# Fitting a nanobody to a PqqD family protein

How can a binder cover greasy side chains without stranding the polar groups beside them? This site on the target, a PqqD family protein, mixes both across strands, loops and helical surface. Burying nonpolar surface is generally favorable, but a polar group that loses its water needs a new partner.

Target sequence: MPNKPNAVKLAESALVQKVSEEMVILDVNNGQYYTLNEVAADMVELVRLGSSTDEIVNAICSQYDAKESEVEADLHALLATLLDKQLVYSVD

Starting nanobody (VHH) sequence: QVQLQESGGGLVQAGGSLRLSCAASGNSVSDNIMGWYRQAPGKEREFVASILSSGSTFYADSVKGRFTISRDNAKNTVYLQMNSLKPEDTAVYYCAVIQKKDIFGDDEDDYWGQGTQVTVSS

The two are predicted to dock like this:
């Protein structure tokens, strides 16, 4: 999709910490903390490791036995939200 | 339900130091993320520092190296040691329990204290 990033990186202001089975993201610019459910946390971990959107979709489909179209939609919603909050940025 | 009371603000000359305290009552905050924020007149509220339940700390770039956040769980209290104060540090300082918000959730306000004025004269 022309308006969707192929790859993103965590912003320097986005500090992440895994707590039990959840991920917490601190935005040091505004001091807000966000929680991610287990699936979203796995997606963000793959972003942190440098995975492409296609690689993330494949890994999540395998791990959760989920339909590719549902995972793709969930990933795009997550990335759109993270971009809007400036917690990630596009590198393409 | 947690109630927060800041103290330790005041007037200080540039280069001086102040220590802010935030006493929590009602419930223990030892499992919470605690933070300090500040707002100068006519400006946006900005993040100053936070401390996680693990003891990990984070600072805004503008105060890094000058300010230190700490907590005393036995006293249910969070501190902000402010050294090498500058006139641009003048603001009302707020203590907060930082709510962990679901990434897709509604914007709900963090739980705030009343604030304490810090004024740094040149």
């Amino acid at each position: 999709m022309p308006n969707k990033p192929n790859a993103v990186k965590l912003a320097e202001s986005a500090l992440v910490q895994k707590v039990s089975e959840e991920m917490v993201i601190l935005d040091v610019n505004n001091g807000q903390y966000y929680t991610l459910n287990e699936v979203a946390a796995d997606m963000v971990e793959l972003v942190r490791l440098g995975s492409s959107t296609d690689e993330i979709v494949n890994a999540i489909c395998s791990q959760y036995d989920a339909k590719e179209s549902e995972v793709e939609a969930d990933l795009h919603a997550l990335l759109a939200t993270l971009l809007d909050k400036q917690l990630v940025y596009s590198v393409d | 339900q947690v109630q927060l009371q800041e103290s330790g603000g005041g007037l200080v000359q540039a280069g001086g130091s102040l220590r802010l305290s935030c006493a929590a009552s009602g419930n223990s905050v030892s499992d919470n993320i605690m933070g300090w924020y500040r707002q100068a007149p006519g400006k946006e509220r900005e993040f100053v520092a936070s401390i996680l339940s693990s003891g990990s700390t984070f600072y805004a770039d503008s105060v890094k190296g000058r300010f230190t956040i700490s907590r005393d769980n036995a006293k249910n209290t969070v501190y902000l040691q402010m050294n090498s104060l500058k006139p641009e540090d003048t603001a009302v300082y707020y203590c907060a329990v930082i709510q962990k918000k679901d990434i897709f959730g509604d914007d709900e306000d963090d739980y705030w204290g009343q604030g304490t004025q810090v004024t740094v004269s040149s």

Every structure and outcome here is a computational prediction, and none comes from an experiment. Residues are numbered sequentially along each chain, not by an antibody scheme. Each trial modifies the running best, initially the starting nanobody, and is compared with it.

## The binder's third binding loop, CDR3

Problem: The starting design has no reliable placement on the target, so its contacts are unknown. What does Ile103Leu in CDR3 mean for binding?

Solution: Predicted binding is reduced, and the placement stays uncertain. Leucine has the same size but branches differently, so shape may matter here.

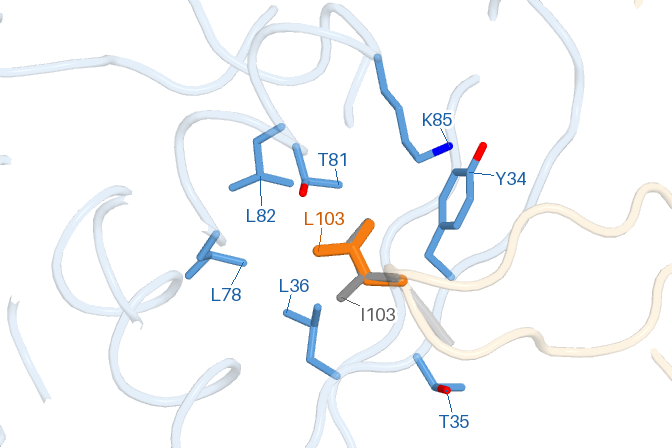
Ile103Leu, with the old side chain in gray, the new one in orange and target residues, including Tyr34, Leu36 and Leu82, in blue. Here and below, any dashes link polar atoms that lie close in one sampled model; the description keeps to bonds found in a majority of the models.

Problem: Could Ile98Trp, at another position without known contacts, weaken the interaction?

Solution: Unlikely; predicted binding stays similar. The larger ring brings no dependable binding pose, and the substitution is not kept.

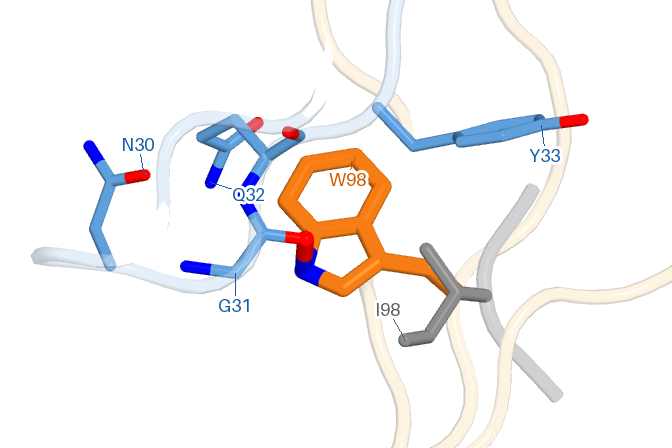
Ile98Trp with target Asn30, Gly31, Gln32 and Tyr33.

Problem: Is Ile103Ala, which trims the side chain to a methyl group, beneficial, detrimental or neutral?

Solution: Detrimental, by prediction. Lost nonpolar surface may be responsible, but there is no settled pose to confirm it.

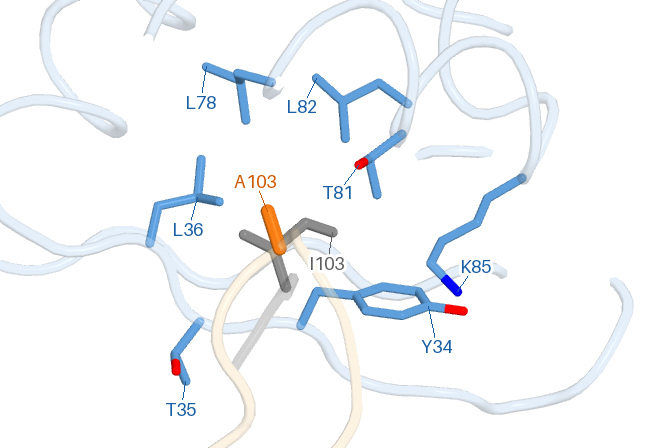
Ile103Ala with target Tyr34, Leu36 and Leu82.

Problem: Does the Ile98Leu variant hold the target more tightly?

Solution: Seemingly not; its modelled grip loosens. The binder's placement remains unresolved, so contacts cannot explain why.

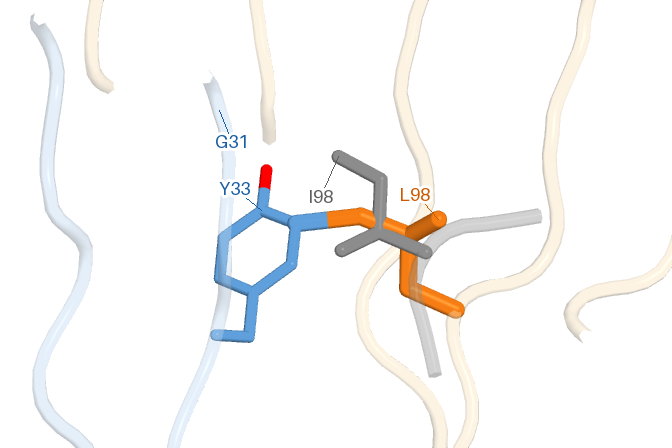
Ile98Leu beside target Gly31 and Tyr33.

Problem: Would Asp102Leu, which removes a negative charge with no known partner, disrupt binding?

Solution: Yes, binding is predicted to suffer. Neither version has a trustworthy pose, leaving the cause open.

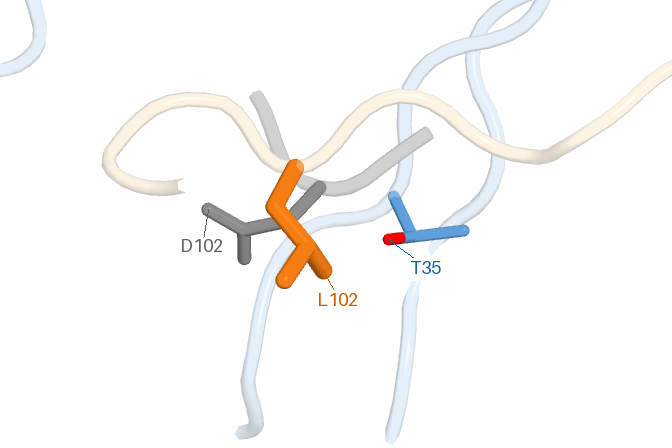
Asp102Leu near target Thr35.

Problem: Does Ile98Asn, which exchanges a hydrocarbon for a small amide, strengthen the binder's hold?

Solution: Yes, predicted binding strengthens, and a credible pose appears. Asn98 hydrogen-bonds to the backbone of target Gly31 and rests against target Tyr33. Since neither leucine nor tryptophan helps, a compact polar group probably suits this stretch of backbone. Ile98Asn is carried forward.

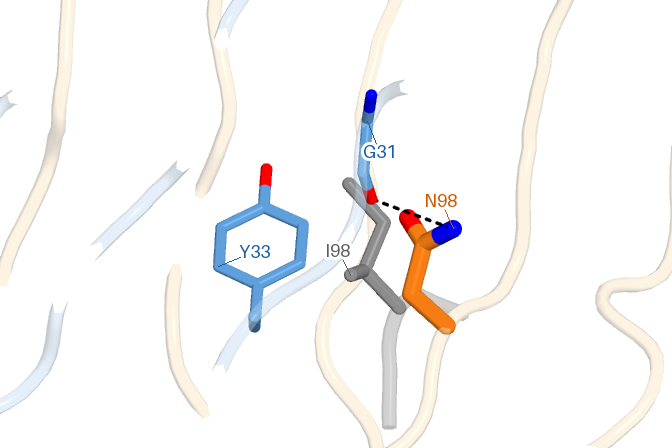
Ile98Asn beside target Gly31 and Tyr33.

Problem: In the new running best, Ile103 nestles among target Tyr34, Leu36, Leu82 and Lys85, and its backbone hydrogen-bonds to that of target Thr35. How does Ile103Val affect binding?

Solution: Computed binding is reduced, and the pose becomes uncertain. Valine keeps the branching but is a carbon shorter, and may underfill this largely nonpolar patch.

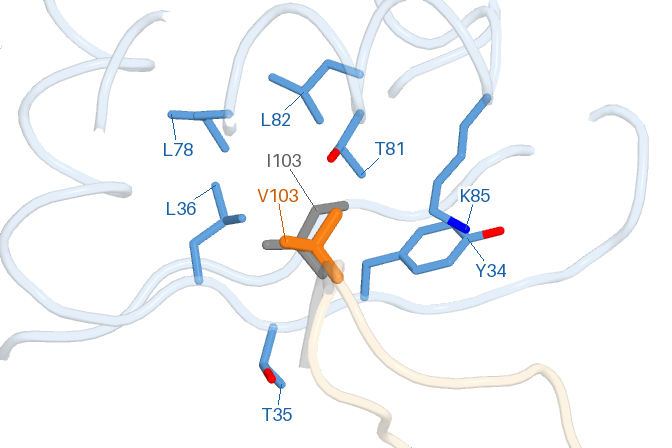
Ile103Val with target Tyr34, Leu36, Leu82 and Lys85.

Problem: Binder Lys101 hydrogen-bonds to target Gln32, lies against Tyr34 and pairs its backbone with those of Tyr33 and Thr35. Could Lys101Leu weaken the interaction?

Solution: Yes, it is expected to, and no clear pose remains. Leucine could offer the same backbone, so the loss probably reflects lysine's reach or polar tip.

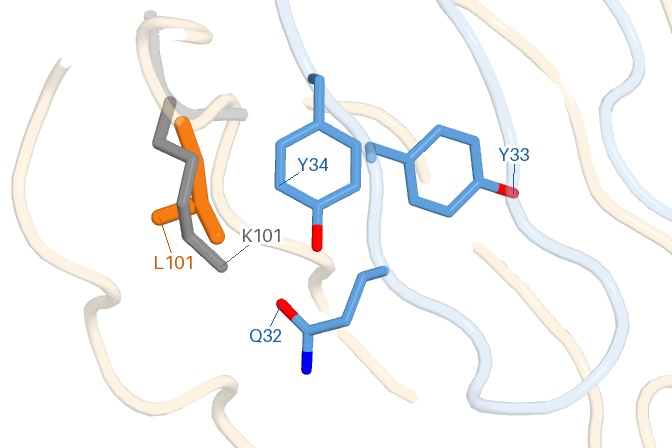
Lys101Leu with target Gln32, Tyr33 and Tyr34.

## CDR1, CDR2 and the target's strands

Problem: Binder Ile33 and Ser50 both touch target Tyr33, the serine also through a hydrogen bond, while binder Ser54 grazes target Val19. Which label fits Ile33Tyr, Ser50Trp and Ser54Phe together: beneficial, detrimental or neutral?

Solution: Strongly detrimental in the prediction, with no reliable placement left. The added aromatic rings may crowd the strands, though no single substitution can be blamed.

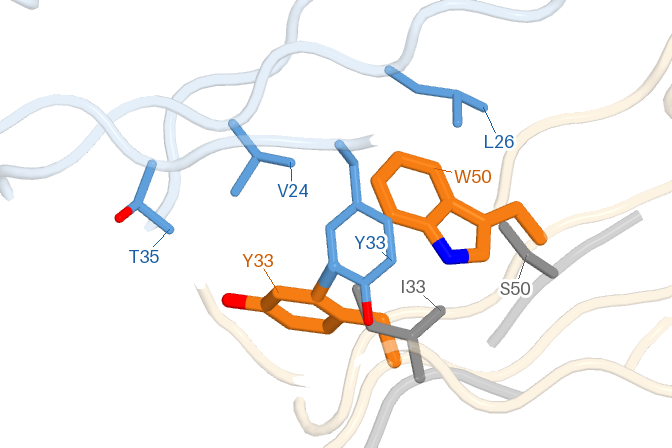
Ser50Trp and Ile33Tyr with target Val24, Leu26, Tyr33 and Thr35.

Problem: Binder Ser56 brushes target Gln17 and Val19, and binder Phe58 covers target Leu15, Gln17, Val24, Leu26 and Tyr33. In CDR3, Phe104 meets target Ala77, Leu78 and Thr81. Does combining Ser56Asn, Phe58Val and Phe104Leu tighten the hold?

Solution: Seemingly not; the predicted grip loosens greatly and the pose is no longer defined. Shrinking both aromatic residues plausibly costs packing, but the three effects cannot be separated.

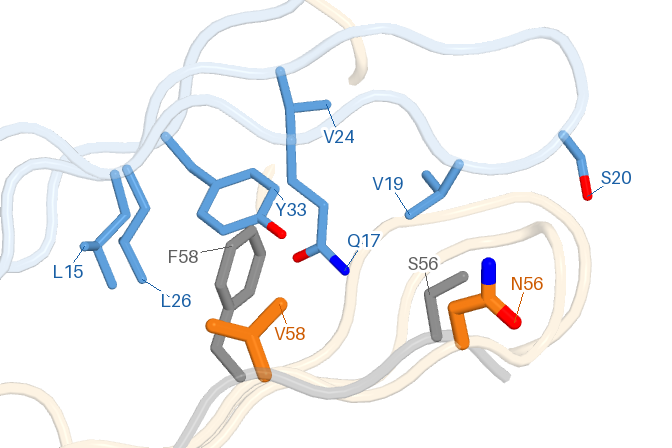
Phe58Val and Ser56Asn with target Leu15, Gln17, Val19, Val24 and Leu26.

## CDR3 along the strand edge

Problem: Binder Asp102 makes only glancing contact with target Tyr34 and Thr35. Would Asp102Tyr disrupt binding?

Solution: Yes, predicted binding is severely disrupted, and the binder has no settled position. The aspartate's faint contacts do not explain so large a loss.

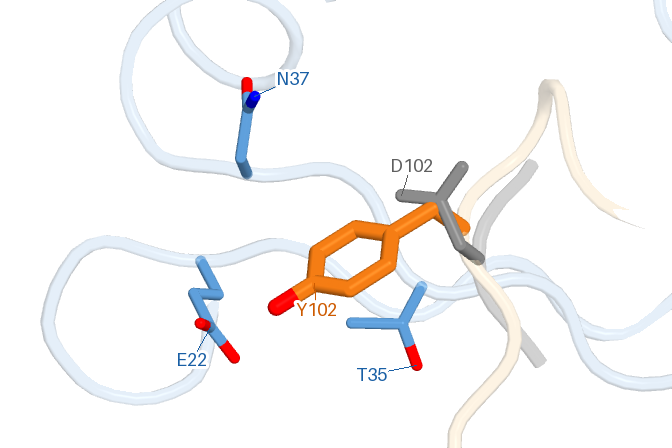
Asp102Tyr with target Glu22, Thr35 and Asn37.

Problem: With Asn98 present, binder Ile103 sits against target Tyr34, Leu36, Leu82 and Lys85. Does Ile103Ala strengthen the hold in this setting?

Solution: No, modelled binding gets much weaker, without a dependable pose. Alanine probably leaves the patch unfilled. Together with the valine and leucine trials, this suggests that both size and shape count.

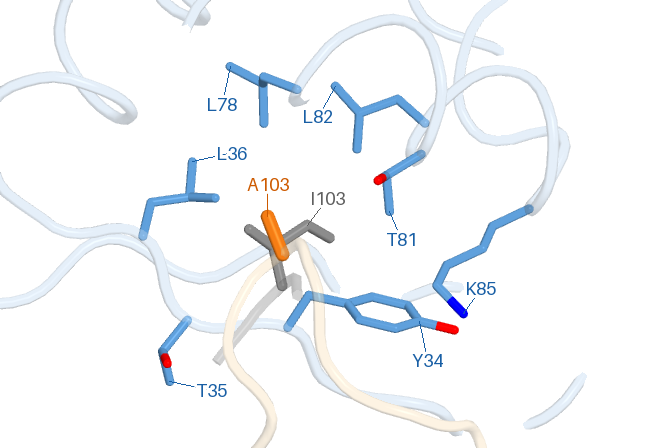
Ile103Ala amid target Tyr34, Leu36, Leu78 and Leu82.

Problem: What follows from Asp102Thr, which puts a small, uncharged polar residue where aspartate skims target Tyr34 and Thr35?

Solution: Predicted binding is greatly reduced, and the pose is unresolved. Leucine, tyrosine and threonine all fare worse, so bulk alone is an unlikely cause. Aspartate's charge or its influence on loop shape may matter, although the contacts show neither.

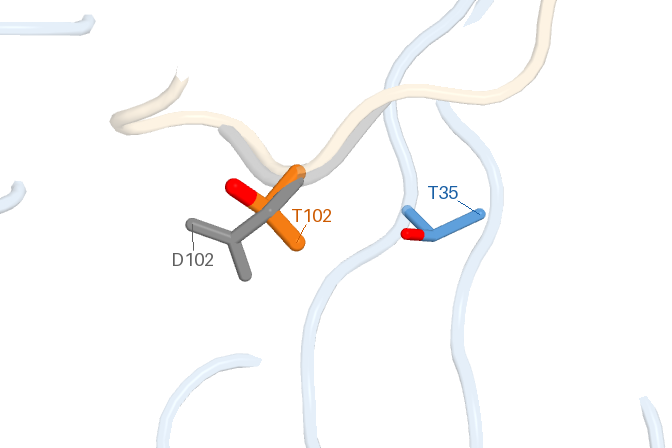
Asp102Thr near target Thr35.

Problem: Could Lys101His, replacing the lysine that bonds to target Gln32 and lies along Tyr34, weaken the interaction?

Solution: Yes, the prediction is weaker binding, with uncertain placement. Histidine can form hydrogen bonds but, like leucine, is shorter and usually uncharged, which points to length or charge.

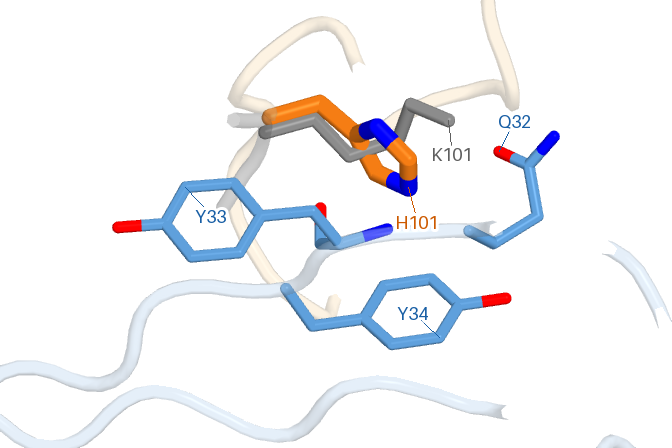
Lys101His with target Gln32, Tyr33 and Tyr34.

## The CDR1 margin and the helical patch

Problem: Binder Asn32, in CDR1, has no lasting contact with the target. Is Asn32Ser beneficial, detrimental or neutral?

Solution: Beneficial, as computed. Ser32 has no lasting contact either, so the interface offers no direct explanation; an effect on the loop's conformation is possible. Asn32Ser joins Ile98Asn in the running best.

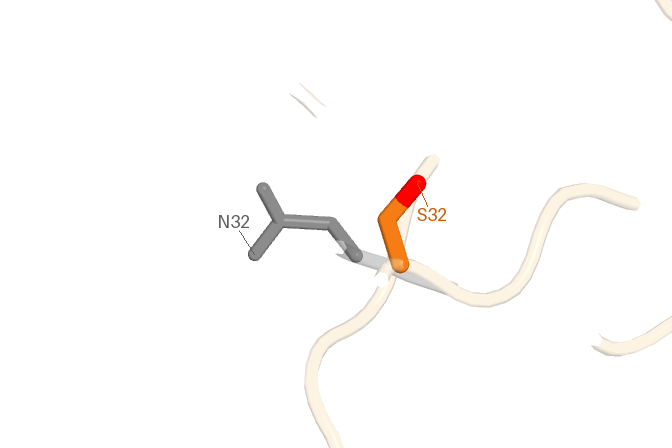
Asn32Ser, with no target residue near enough to be drawn.

Problem: Binder Phe104 leans on the target's helical residues Ala77, Leu78 and Thr81. Does the Phe104Glu variant hold on more tightly?

Solution: Seemingly not; its modelled grip loosens sharply, and no convincing pose survives. A carboxylate is costly to pull out of water, and this mostly nonpolar surface probably offers little in return.

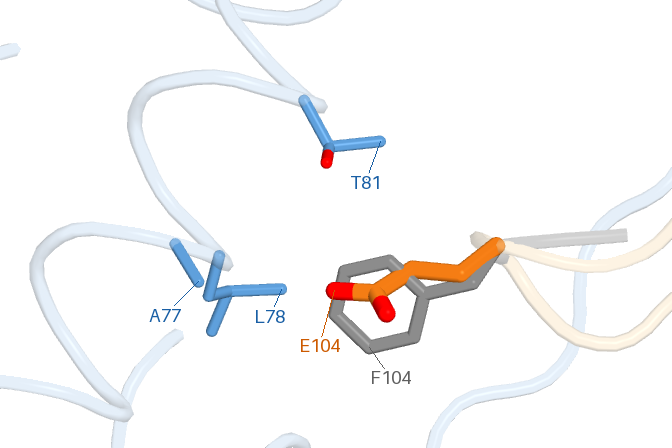
Phe104Glu with target Ala77, Leu78 and Thr81.

Problem: Would Phe104Tyr, which adds a hydroxyl to the ring on that same patch, disrupt binding?

Solution: No, predicted binding looks undisturbed. Tyr104 touches target Leu78 and Thr81 and hydrogen-bonds to the Leu78 backbone, but no longer rests on Ala77. The ring seems to be what matters, and the running best keeps phenylalanine.

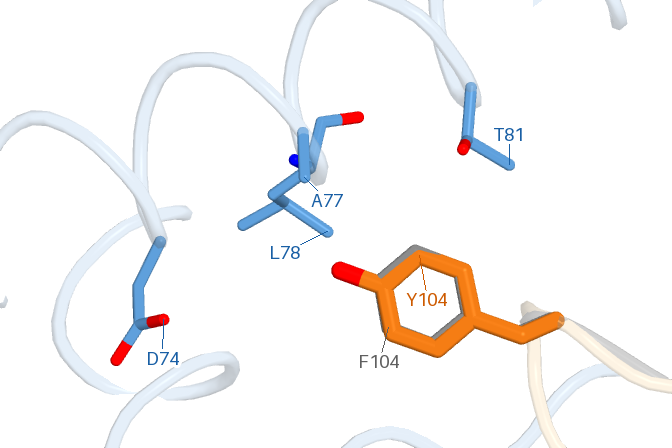
Phe104Tyr with target Asp74, Ala77, Leu78 and Thr81.

## The polar rim

Problem: Binder Asp110 only brushes target Asn30, Gly31 and Gln32. Does Asp110Ser strengthen the binder's hold?

Solution: Yes, it strengthens predicted binding and is kept. Ser110 hydrogen-bonds to the backbone of target Asn30, perhaps because a small neutral hydroxyl approaches more easily than a carboxylate.

Contacts also shift elsewhere and may contribute. Binder Ile33, Leu52 and Asn98 gain packing against target Leu26, Tyr33 and Gly31, respectively. Target Tyr33 loses its hydrogen bond with binder Ser50 and its packing with binder Phe58 and Asn98.

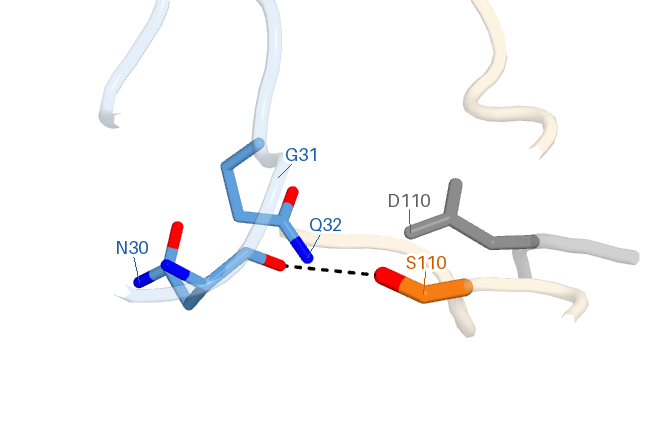
Asp110Ser with target Asn30, Gly31 and Gln32.

Problem: Binder Ser56 grazes target Gln17 and Val19. Binder Lys100 forms a salt bridge with target Glu22 and touches Tyr33 and Thr35, while the backbone of binder Glu108 hydrogen-bonds to target Gln32. What is the combined consequence of Ser56Ala, Lys100Arg and Glu108Asp?

Solution: Predicted binding is enhanced, and all three are kept. Each new residue retains its predecessor's contacts, and binder Lys101 gains a hydrogen bond to the backbone of target Tyr33. Arginine's broad charged group may suit the target glutamate, but the gain belongs to the set as a whole.

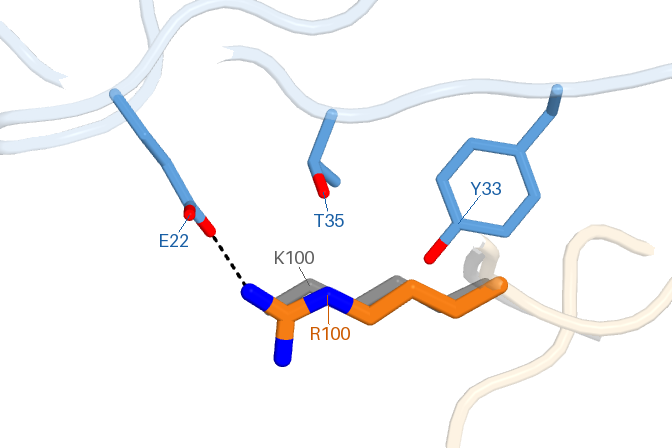
Lys100Arg with target Glu22, Tyr33 and Thr35.

## The whole interface

The overall best design carries Asn32Ser, Ser56Ala, Ile98Asn, Lys100Arg, Glu108Asp and Asp110Ser. It is predicted to bind far better than the start, although confidence in its modelled interface is only moderate.

Final sequence: QVQLQESGGGLVQAGGSLRLSCAASGNSVSDSIMGWYRQAPGKEREFVASILSSGATFYADSVKGRFTISRDNAKNTVYLQMNSLKPEDTAVYYCAVNQRKDIFGDDDDSYWGQGTQVTVSS

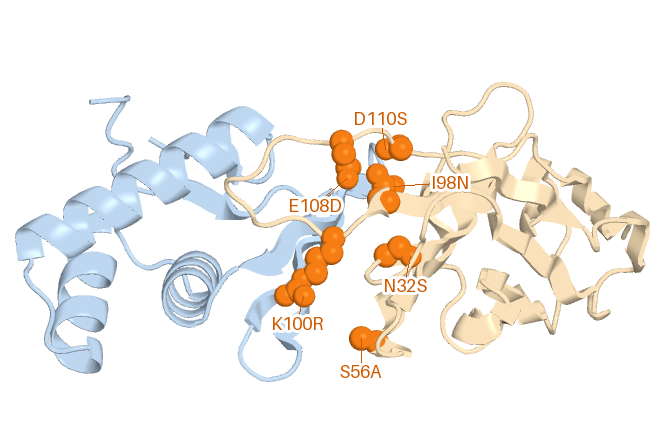
The final complex, with the target in pale blue, the binder in pale orange and the side chains that differ from the start as orange spheres.

What does this target want from a binder? The predictions favor a CDR3 that pairs its backbone with the strand around target Thr35 and sets nonpolar side chains against the neighboring helical surface. Binder position 103 does best with isoleucine, and 104 with an aromatic ring, either phenylalanine or tyrosine. Lysine is preferred at 101, and aspartate at 102 despite its minimal contact.

Near target Asn30 and Gly31, the predictions favor small, neutral polar residues: asparagine at binder position 98 and serine at 110. Serine is also favored at binder position 32, apparently indirectly. Binder Arg100 and Asp107 form modelled salt bridges with target Glu22 and Lys85, respectively, though neither is tested alone.

On the target's strands, binder Phe58 covers a patch that includes target Leu15, Val24 and Leu26, helped by binder Ile33, Leu52 and the framework residue Phe47. The predictions argue for preserving this packing, and against adding several bulky rings to CDR1 and CDR2 at once. They also disfavor shrinking or reshaping binder Ile103, putting an acidic residue at 104, and giving up Lys101 or Asp102.